Nanobody recognition of a halobacterial thioredoxin

The target is a thioredoxin from Halobacteria, a small thiol reductase of a family that reduces disulfide bonds in other proteins.

Target sequence: MAVTIKDFYADWCGPCKSQEQILEELEAEYDGVEFERIDVDERQEIANEYQVRSLPTLIVENDEGIVDRFVGVTQADDLTDAFEKAQAGAEA

Starting nanobody (VHH) sequence: EVQLVESGGGLVQPGRSLTLSCAASGFTESFLNMGWYRQAPGKQRELVAAIVFGSTYYADSVKGRFTISRDNAKNSIYLQMNSLRPEDTALYYCAAKRGILSPLYWGQGTQVTVSS

Here is the predicted structure of the unmutated complex.
């Protein structure tokens, strides 16, 4: 399945910079996932649509919808687990 | 409602220093997150430094040269810019937020020009 991760961030969010570094490393090594960065100060309507209430917030989704939501700095292992779950679909 | 007034811009030679000031009014909160953006011609506006809930942030390009500080009694922030370079030339904007997800308030900007 096509998988997207949305990284909701802002310039004033210190922890968001740590999250960006983790995502840059994953993007360099992980195929089949689209990495999308969303600046909440520029795209407030998208942040509202996804009910983002704190930063960083990561949304992993596939063609069927949201698979996982993470609030706070999230490490690579948790993200790759979510990518694999999203690529496999709604498998229990 | 929140009003931000910058001052202190000007023309300076490379290697010299300049201090920017920004005074805030029109709010009742005991704390307002504040910082400085800059925009050079033809470039995107970038965050230079900020004080967010007591913590400071600096862009990599200014670390070790610029210092942000706050005087709560005057509701003001300052940007001490040392070792100025021609690439620091920009319109500098004071900015403020009540919270990370809150809208930005902007000042009118103050021009800093670093030229021989």
């Amino acid at each position: 399945m096509a998988v997207t991760i949305k990284d909701f961030y802002a310039d004033w969010c210190g922890p968001c910079k740590s999250q960006e570094q983790i995502l840059e490393e994953l993007e360099a090594e992980y195929d089949g996932v689209e990495f999308e960065r969303i600046d909440v100060d520029e795209r407030q309507e998208i942040a509202n649509e996804y009910q983002v209430r704190s930063l960083p917030t990561l949304i992993v989704e596939n063609d069927e919808g949201i698979v996982d939501r993470f609030v706070g700095v999230t490490q690579a292992d948790d993200l790759t687990d979510a990518f694999e779950k999203a690529q496999a679909g709604a498998e229990a | 409602e929140v009003q931000l007034v910058e001052s202190g811009g000007g023309l300076v030679q490379p290697g010299r220093s300049l201090t920017l000031s920004c005074a805030a009014s029109g709010f009742t909160e005991s704390f307002l997150n504040m910082g400085w953006y800059r925009q050079a011609p033809g470039k995107q506006r970038e965050l230079v430094a900020a004080i967010v809930f007591g913590s400071t942030y600096y862009a990599d390009s200014v670390k070790g040269r610029f210092t942000i500080s706050r005087d709560n009694a005057k509701n003001s922030i300052y940007l001490q810019m040392n070792s100025l370079r021609p690439e620091d030339t920009a319109l500098y904007y004071c900015a403020a937020k009540r919270g990370i997800l809150s809208p930005l308030y902007w000042g009118q900007g103050t021009q800093v020009t670093v030229s021989s």

The site on the target combines the loop residues D11, W12, C13, V40, D41 and V52 to L55 with the helical residues G14, K17, Q44, A47 and N48. Numbering runs sequentially along each chain and follows no antibody scheme. All structures and binding outcomes here are computed predictions, and none comes from an experiment.

Each variant is built on the baseline, the best design so far, and compared with it. The first baseline is the starting nanobody, which cannot be placed reliably on the target.

1. I100F+L104H puts rings in place of two aliphatic CDR3 side chains whose contacts are unknown. Predicted affinity is lower. The binding mode remains uncertain, so no structural reason can be given.

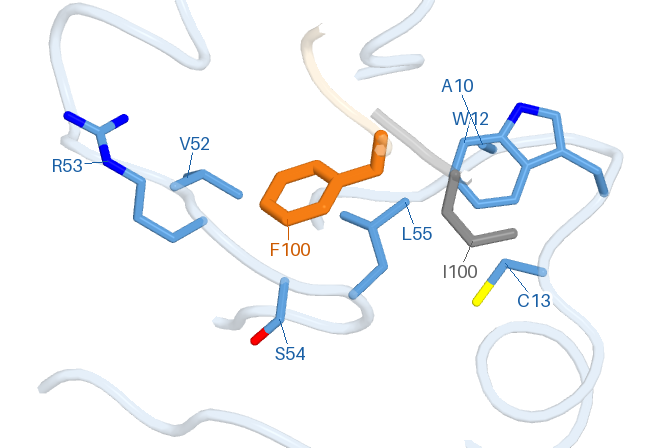
I100F near target W12, C13 and V52 to L55, with the old side chain gray, the new one orange and target residues blue. Each close-up shows one of several predicted models, with close polar atoms joined by dashes; the discussion ignores those that don't recur across predictions.

2. Y57N+I100F pairs the same phenylalanine with a smaller, polar residue in CDR2, again with no known contacts to start from. The variant has lower predicted affinity and no dependable placement.

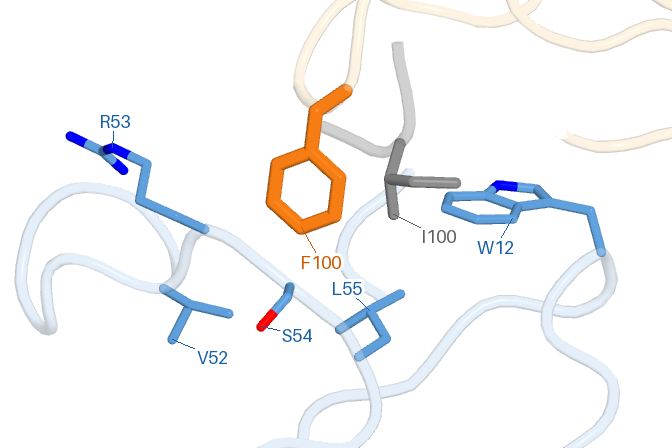
I100F beside target W12 and V52 to L55, with the old binder laid onto the new pose.

3. N33S+I100D+L104Y shortens a CDR1 side chain and brings an acid and a phenol into CDR3, all at positions without established partners. Predicted affinity falls, and the complex is too uncertain to show why.

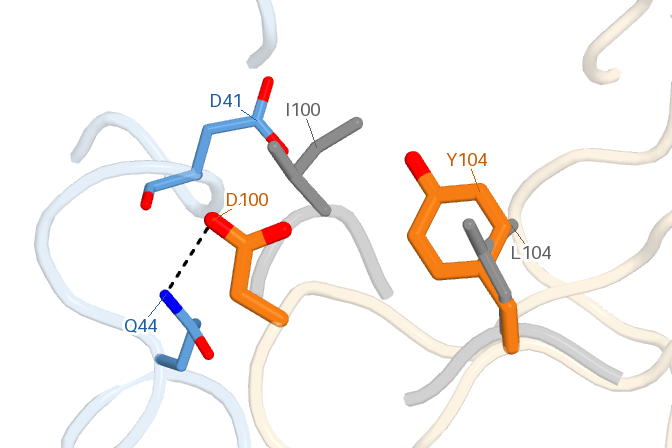
I100D and L104Y with target D41 and Q44, the old binder superimposed on the new pose.

4. Y57N alone exchanges the CDR2 tyrosine, whose contacts are undefined, for a small amide. Predicted affinity is lower than the baseline's, and the nanobody still has no clear orientation.

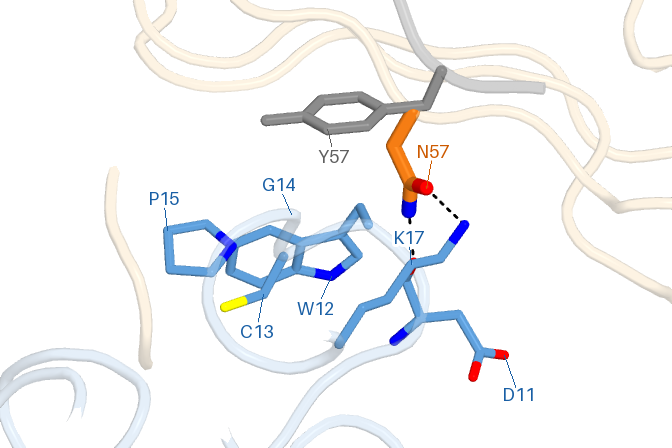
Y57N near target D11 to P15 and K17.

5. S30I+L104H makes CDR1 more hydrophobic and CDR3 more polar, replacing residues with no assigned partners. The result is lower predicted affinity, with no reliable contacts to explain it. The starting design remains the baseline.

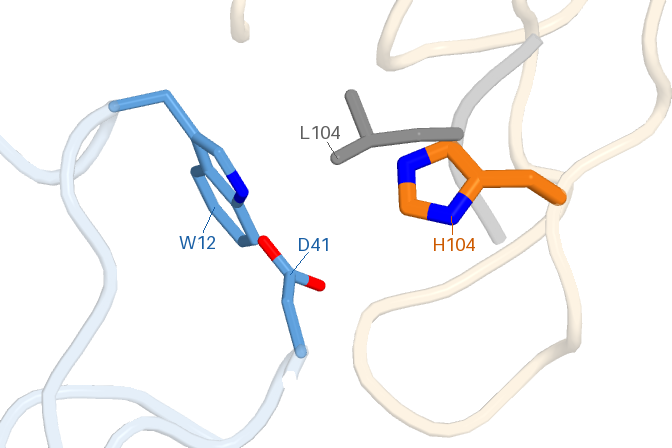
L104H with target W12 and D41.

6. L32F+N33M+F53Q places an aromatic ring and a thioether in CDR1 and removes a ring from CDR2. What the old residues touch is unknown. Predicted affinity is higher, and all three substitutions enter the baseline. A defined binding mode now appears, in which binder F32 and M33 lie against target W12 while Q53 makes no persistent contact. Covering the broad indole with nonpolar side chains plausibly anchors the complex, although the three contributions cannot be separated.

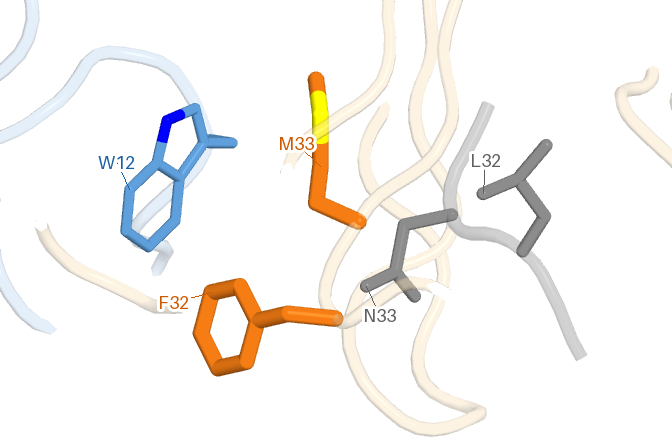
N33M and L32F beside target W12.

7. I100F replaces an isoleucine that now rests against target W12, R53, S54 and L55. Predicted affinity rises, and F100 is carried forward. The ring keeps those partners and also reaches target V52, though a salt bridge from binder D60 to target K17 is lost. The larger side chain probably fills the space between tryptophan and loop more fully. Variants 1 and 2 also contain it, so its value may depend on an established binding mode or on the substitutions that accompany it.

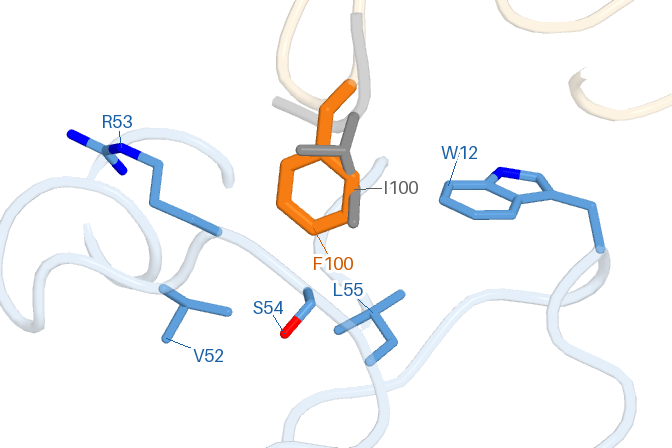
I100F with target W12 and V52 to L55.

8. Y57N+L104H changes a tyrosine lying against target K17 and a leucine lying against target D41. The pair gives higher predicted affinity and joins the baseline. N57 hydrogen-bonds to the backbone of target D11 and contacts G14, while H104 stays against target D41. In the binder framework, Y37 gains packing and a hydrogen bond with target D11, and D60 recovers its salt bridge. Binder L101 loses contact with target N48. Better polar matching is the likely benefit, and it seems to depend on context, since these substitutions bring no gain in variants 2, 4 and 5.

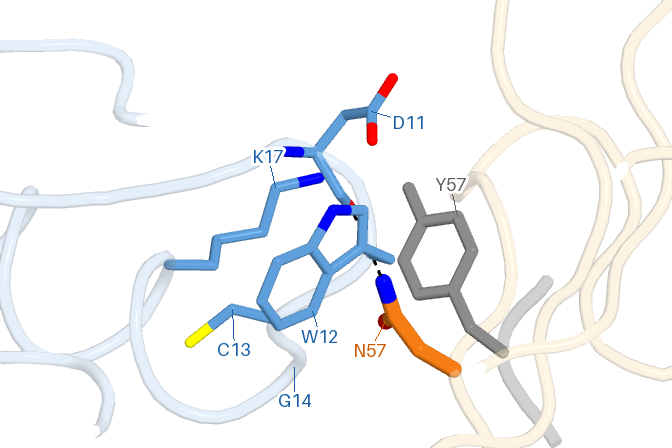
Y57N with target D11 to G14 and K17.

9. F32P+F100Q+L101K alters three hydrophobic residues. Binder F32 touches target W12, F100 spans target W12 and V52 to L55, and L101 meets target V40 and A47 and makes a backbone hydrogen bond to Q44. Predicted affinity is much lower, and the nanobody can no longer be placed with confidence. Losing so much nonpolar surface is a likely cause, and proline may also distort CDR1.

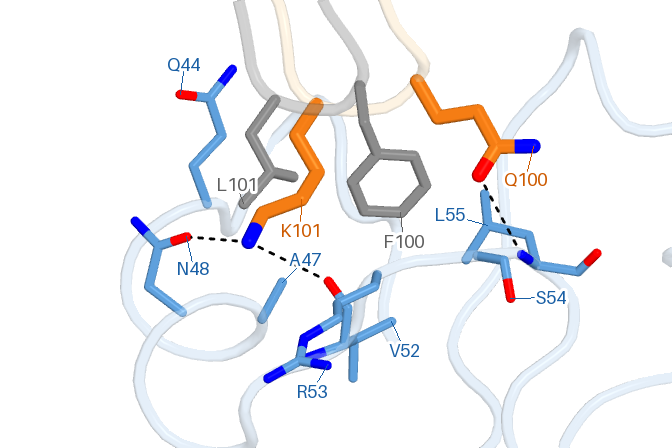
F100Q and L101K near target Q44, A47, N48 and V52 to L55.

10. K97S shortens a CDR3 lysine that lies along target W12 and forms a salt bridge with target D41. Predicted affinity drops sharply. Serine keeps no lasting contact with the target. Lysine appears to serve two purposes here, its methylene groups covering the indole and its charged tip pairing with the carboxylate.

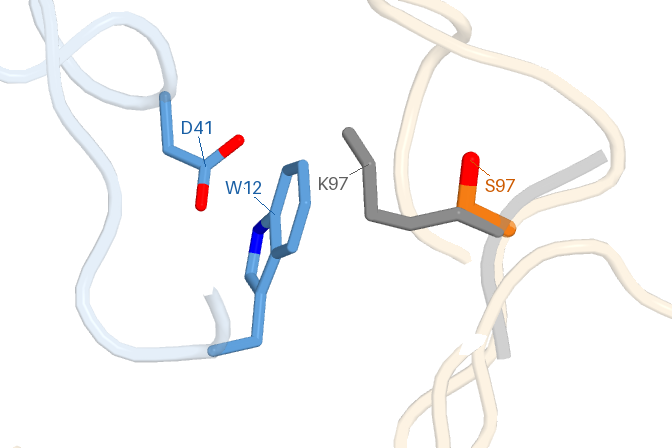
K97S with target W12 and D41.

11. M33V+K97I+F100Y changes three residues that touch target W12. K97 also pairs with target D41, and F100 also meets target V52 to L55. The variant has much lower predicted affinity. All three replacements still contact the tryptophan, but the salt bridge is gone, and Y100 loses target S54 and L55 while hydrogen-bonding to the backbone of target V52. Contact with the indole seems insufficient without the surrounding interactions.

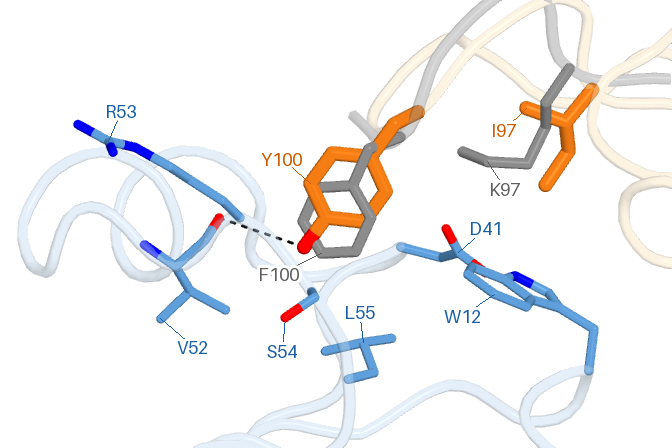
F100Y and K97I with target W12, D41 and V52 to L55.

12. M33F+V52L+F100E enlarges binder M33 and V52, both against target W12, and puts an acid in place of the ring between that tryptophan and the target loop from V52 to L55. Predicted affinity is far lower. All three still touch the tryptophan, and E100 hydrogen-bonds to the backbone of target L55, but it loses target V52 and R53. Contacts elsewhere with target G14, K17 and Q44 also disappear. Crowding and the cost of desolvating a carboxylate may both contribute.

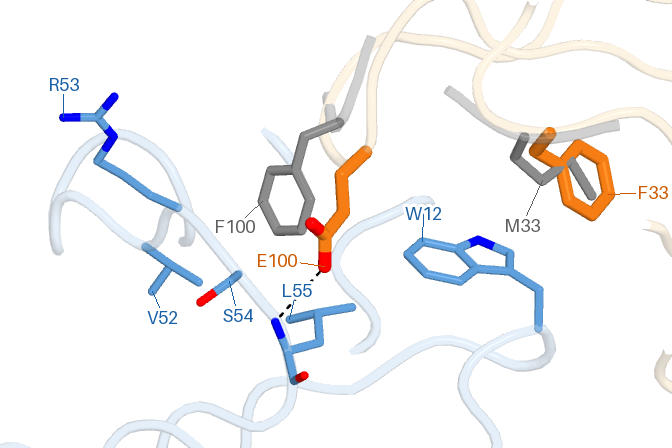
F100E and M33F near target W12 and V52 to L55.

13. F100Y adds only a hydroxyl to the ring that contacts target W12 and V52 to L55. This lowers predicted affinity. Tyrosine hydrogen-bonds to the backbone of target V52 but no longer packs against that residue or S54. The new bond probably does not repay the poorer fit and the removal of water from the hydroxyl.

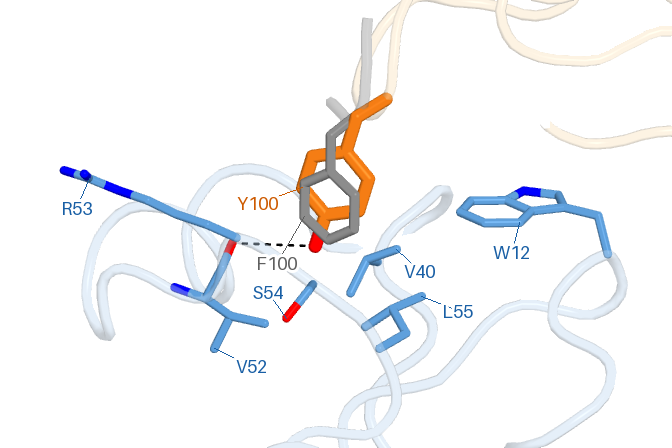
F100Y with target W12, V40 and V52 to L55.

14. F32V replaces the CDR1 ring resting on target W12 with a short, branched side chain. Much lower predicted affinity follows. Valine makes no stable contact, and target K17 exchanges its salt bridge with binder D60 for a hydrogen bond with binder N57. This single substitution shows that F32 matters, most likely because it is large enough to reach the indole.

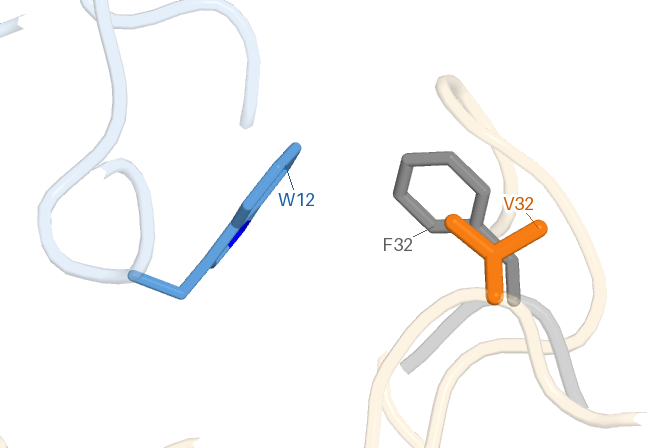
F32V beside target W12.

15. N57Y+F100I restores two starting residues. In the baseline, N57 engages the target's D11 backbone and G14, and F100 covers target W12 and V52 to L55. Predicted affinity is lower. Y57 only grazes the target and I100 misses target V52, although binder L101 regains target N48. The lost hydrogen bond and reduced packing are plausible causes, in agreement with variants 7 and 8.

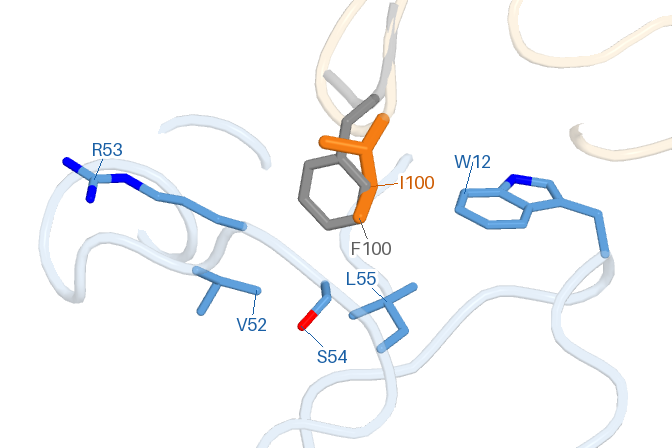
F100I with target W12 and V52 to L55.

16. S102H enlarges a CDR3 serine that only brushes target Q44. Predicted affinity is essentially unchanged, and the baseline keeps serine. Histidine makes the same marginal contact, which suggests that the position lies at the rim of the interface.

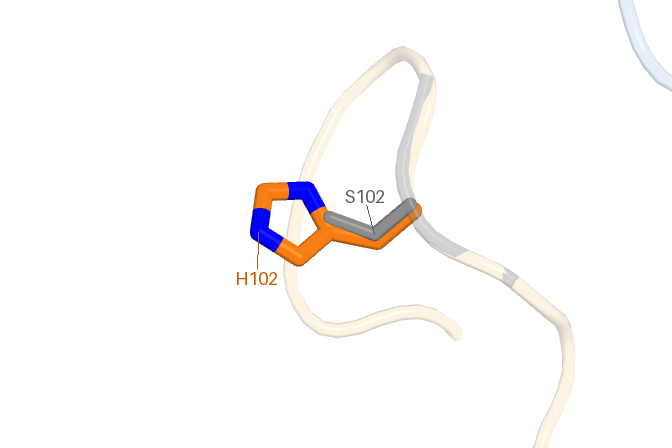
S102H, with no target residue near enough to be drawn.

17. H104P substitutes proline for the histidine lying against target D41. Predicted affinity declines. Proline only skims target D41 and Q44, and binder Y37 and N57 lose their hydrogen bonds to target D11. Added packing by binder K97 and L101 does not compensate. Proline may reshape CDR3 enough to shift distant parts of the interface.

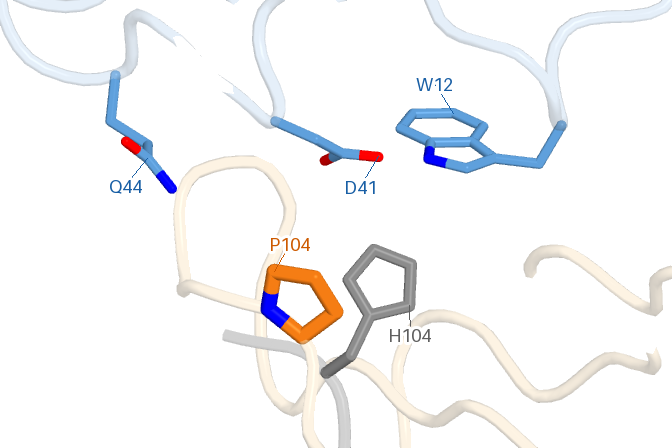
H104P with target W12, D41 and Q44.

18. V52I+L101F+H104Q changes the binder's valine against target W12, its leucine against target V40 and A47, and its histidine against target D41. Predicted affinity falls far below the baseline's. I52 retains the tryptophan, F101 leaves target V40 to lie on A47, N48 and R53, and Q104 makes only glancing contact. The ring may be too bulky for the leucine's niche, but no single substitution can be held responsible.

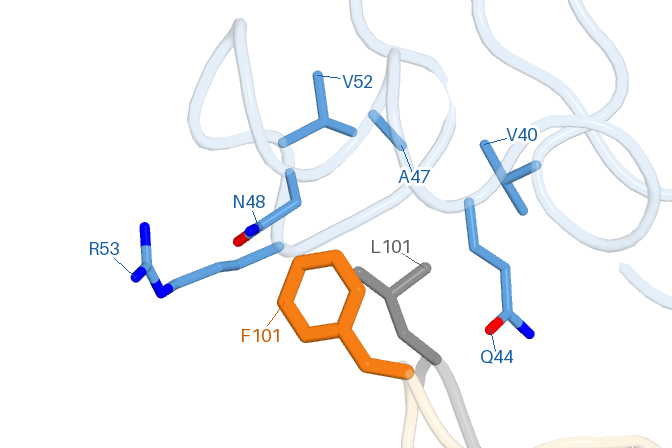
L101F with target V40, Q44, A47, N48, V52 and R53.

19. A50F puts a large ring in place of a CDR2 alanine that scarcely reaches target W12. Predicted affinity is much lower. F50 does contact the indole, but binder M33 no longer does, and binder N57 loses target D11 and G14. The ring appears to win its contact by displacing better-fitting neighbours.

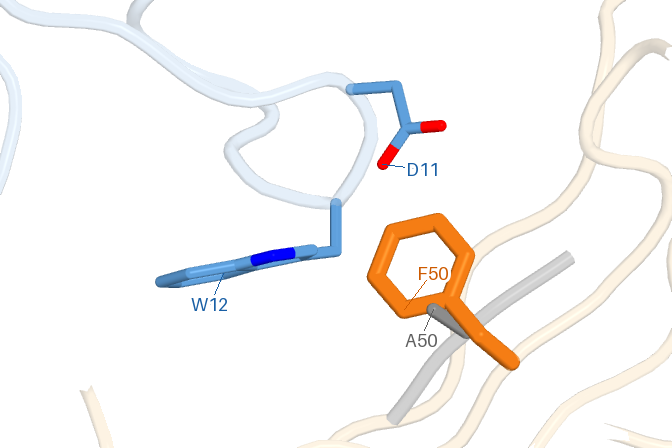
A50F beside target D11 and W12.

The best design overall is variant 8, which carries L32F+N33M+F53Q+Y57N+I100F+L104H. Its predicted affinity is much higher than that of the starting nanobody, and its interface is modelled with moderate confidence.

Final sequence: EVQLVESGGGLVQPGRSLTLSCAASGFTESFFMMGWYRQAPGKQRELVAAIVQGSTNYADSVKGRFTISRDNAKNSIYLQMNSLRPEDTALYYCAAKRGFLSPHYWGQGTQVTVSS

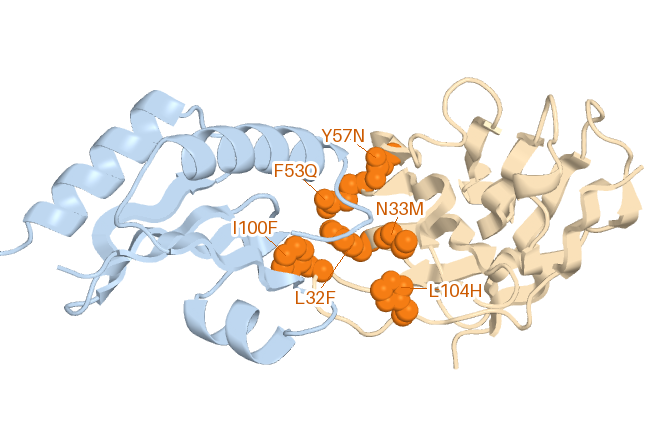
The final complex, with the target pale blue, the binder pale orange and side chains that differ from the start as orange spheres.

The predictions favor a binder that surrounds target W12 with nonpolar surface, supplied here by binder F32, M33, V52, F100 and the stem of K97. Position 32 does best with a ring that reaches the indole, and position 97 with a long cation that also pairs with target D41. At position 100, phenylalanine spans the tryptophan and the neighbouring loop better than isoleucine or tyrosine does, and leucine at 101 extends the hydrophobic patch to target V40 and A47.

Around this core, the favored design is polar, with binder Y37 and N57 hydrogen-bonding to target D11, D60 pairing with target K17, and H104 resting against target D41. The predictions disfavor short side chains at binder positions 32 and 97, polar or charged groups at 100, proline at 104 and bulk at 50, where a new contact comes at the expense of those already in place.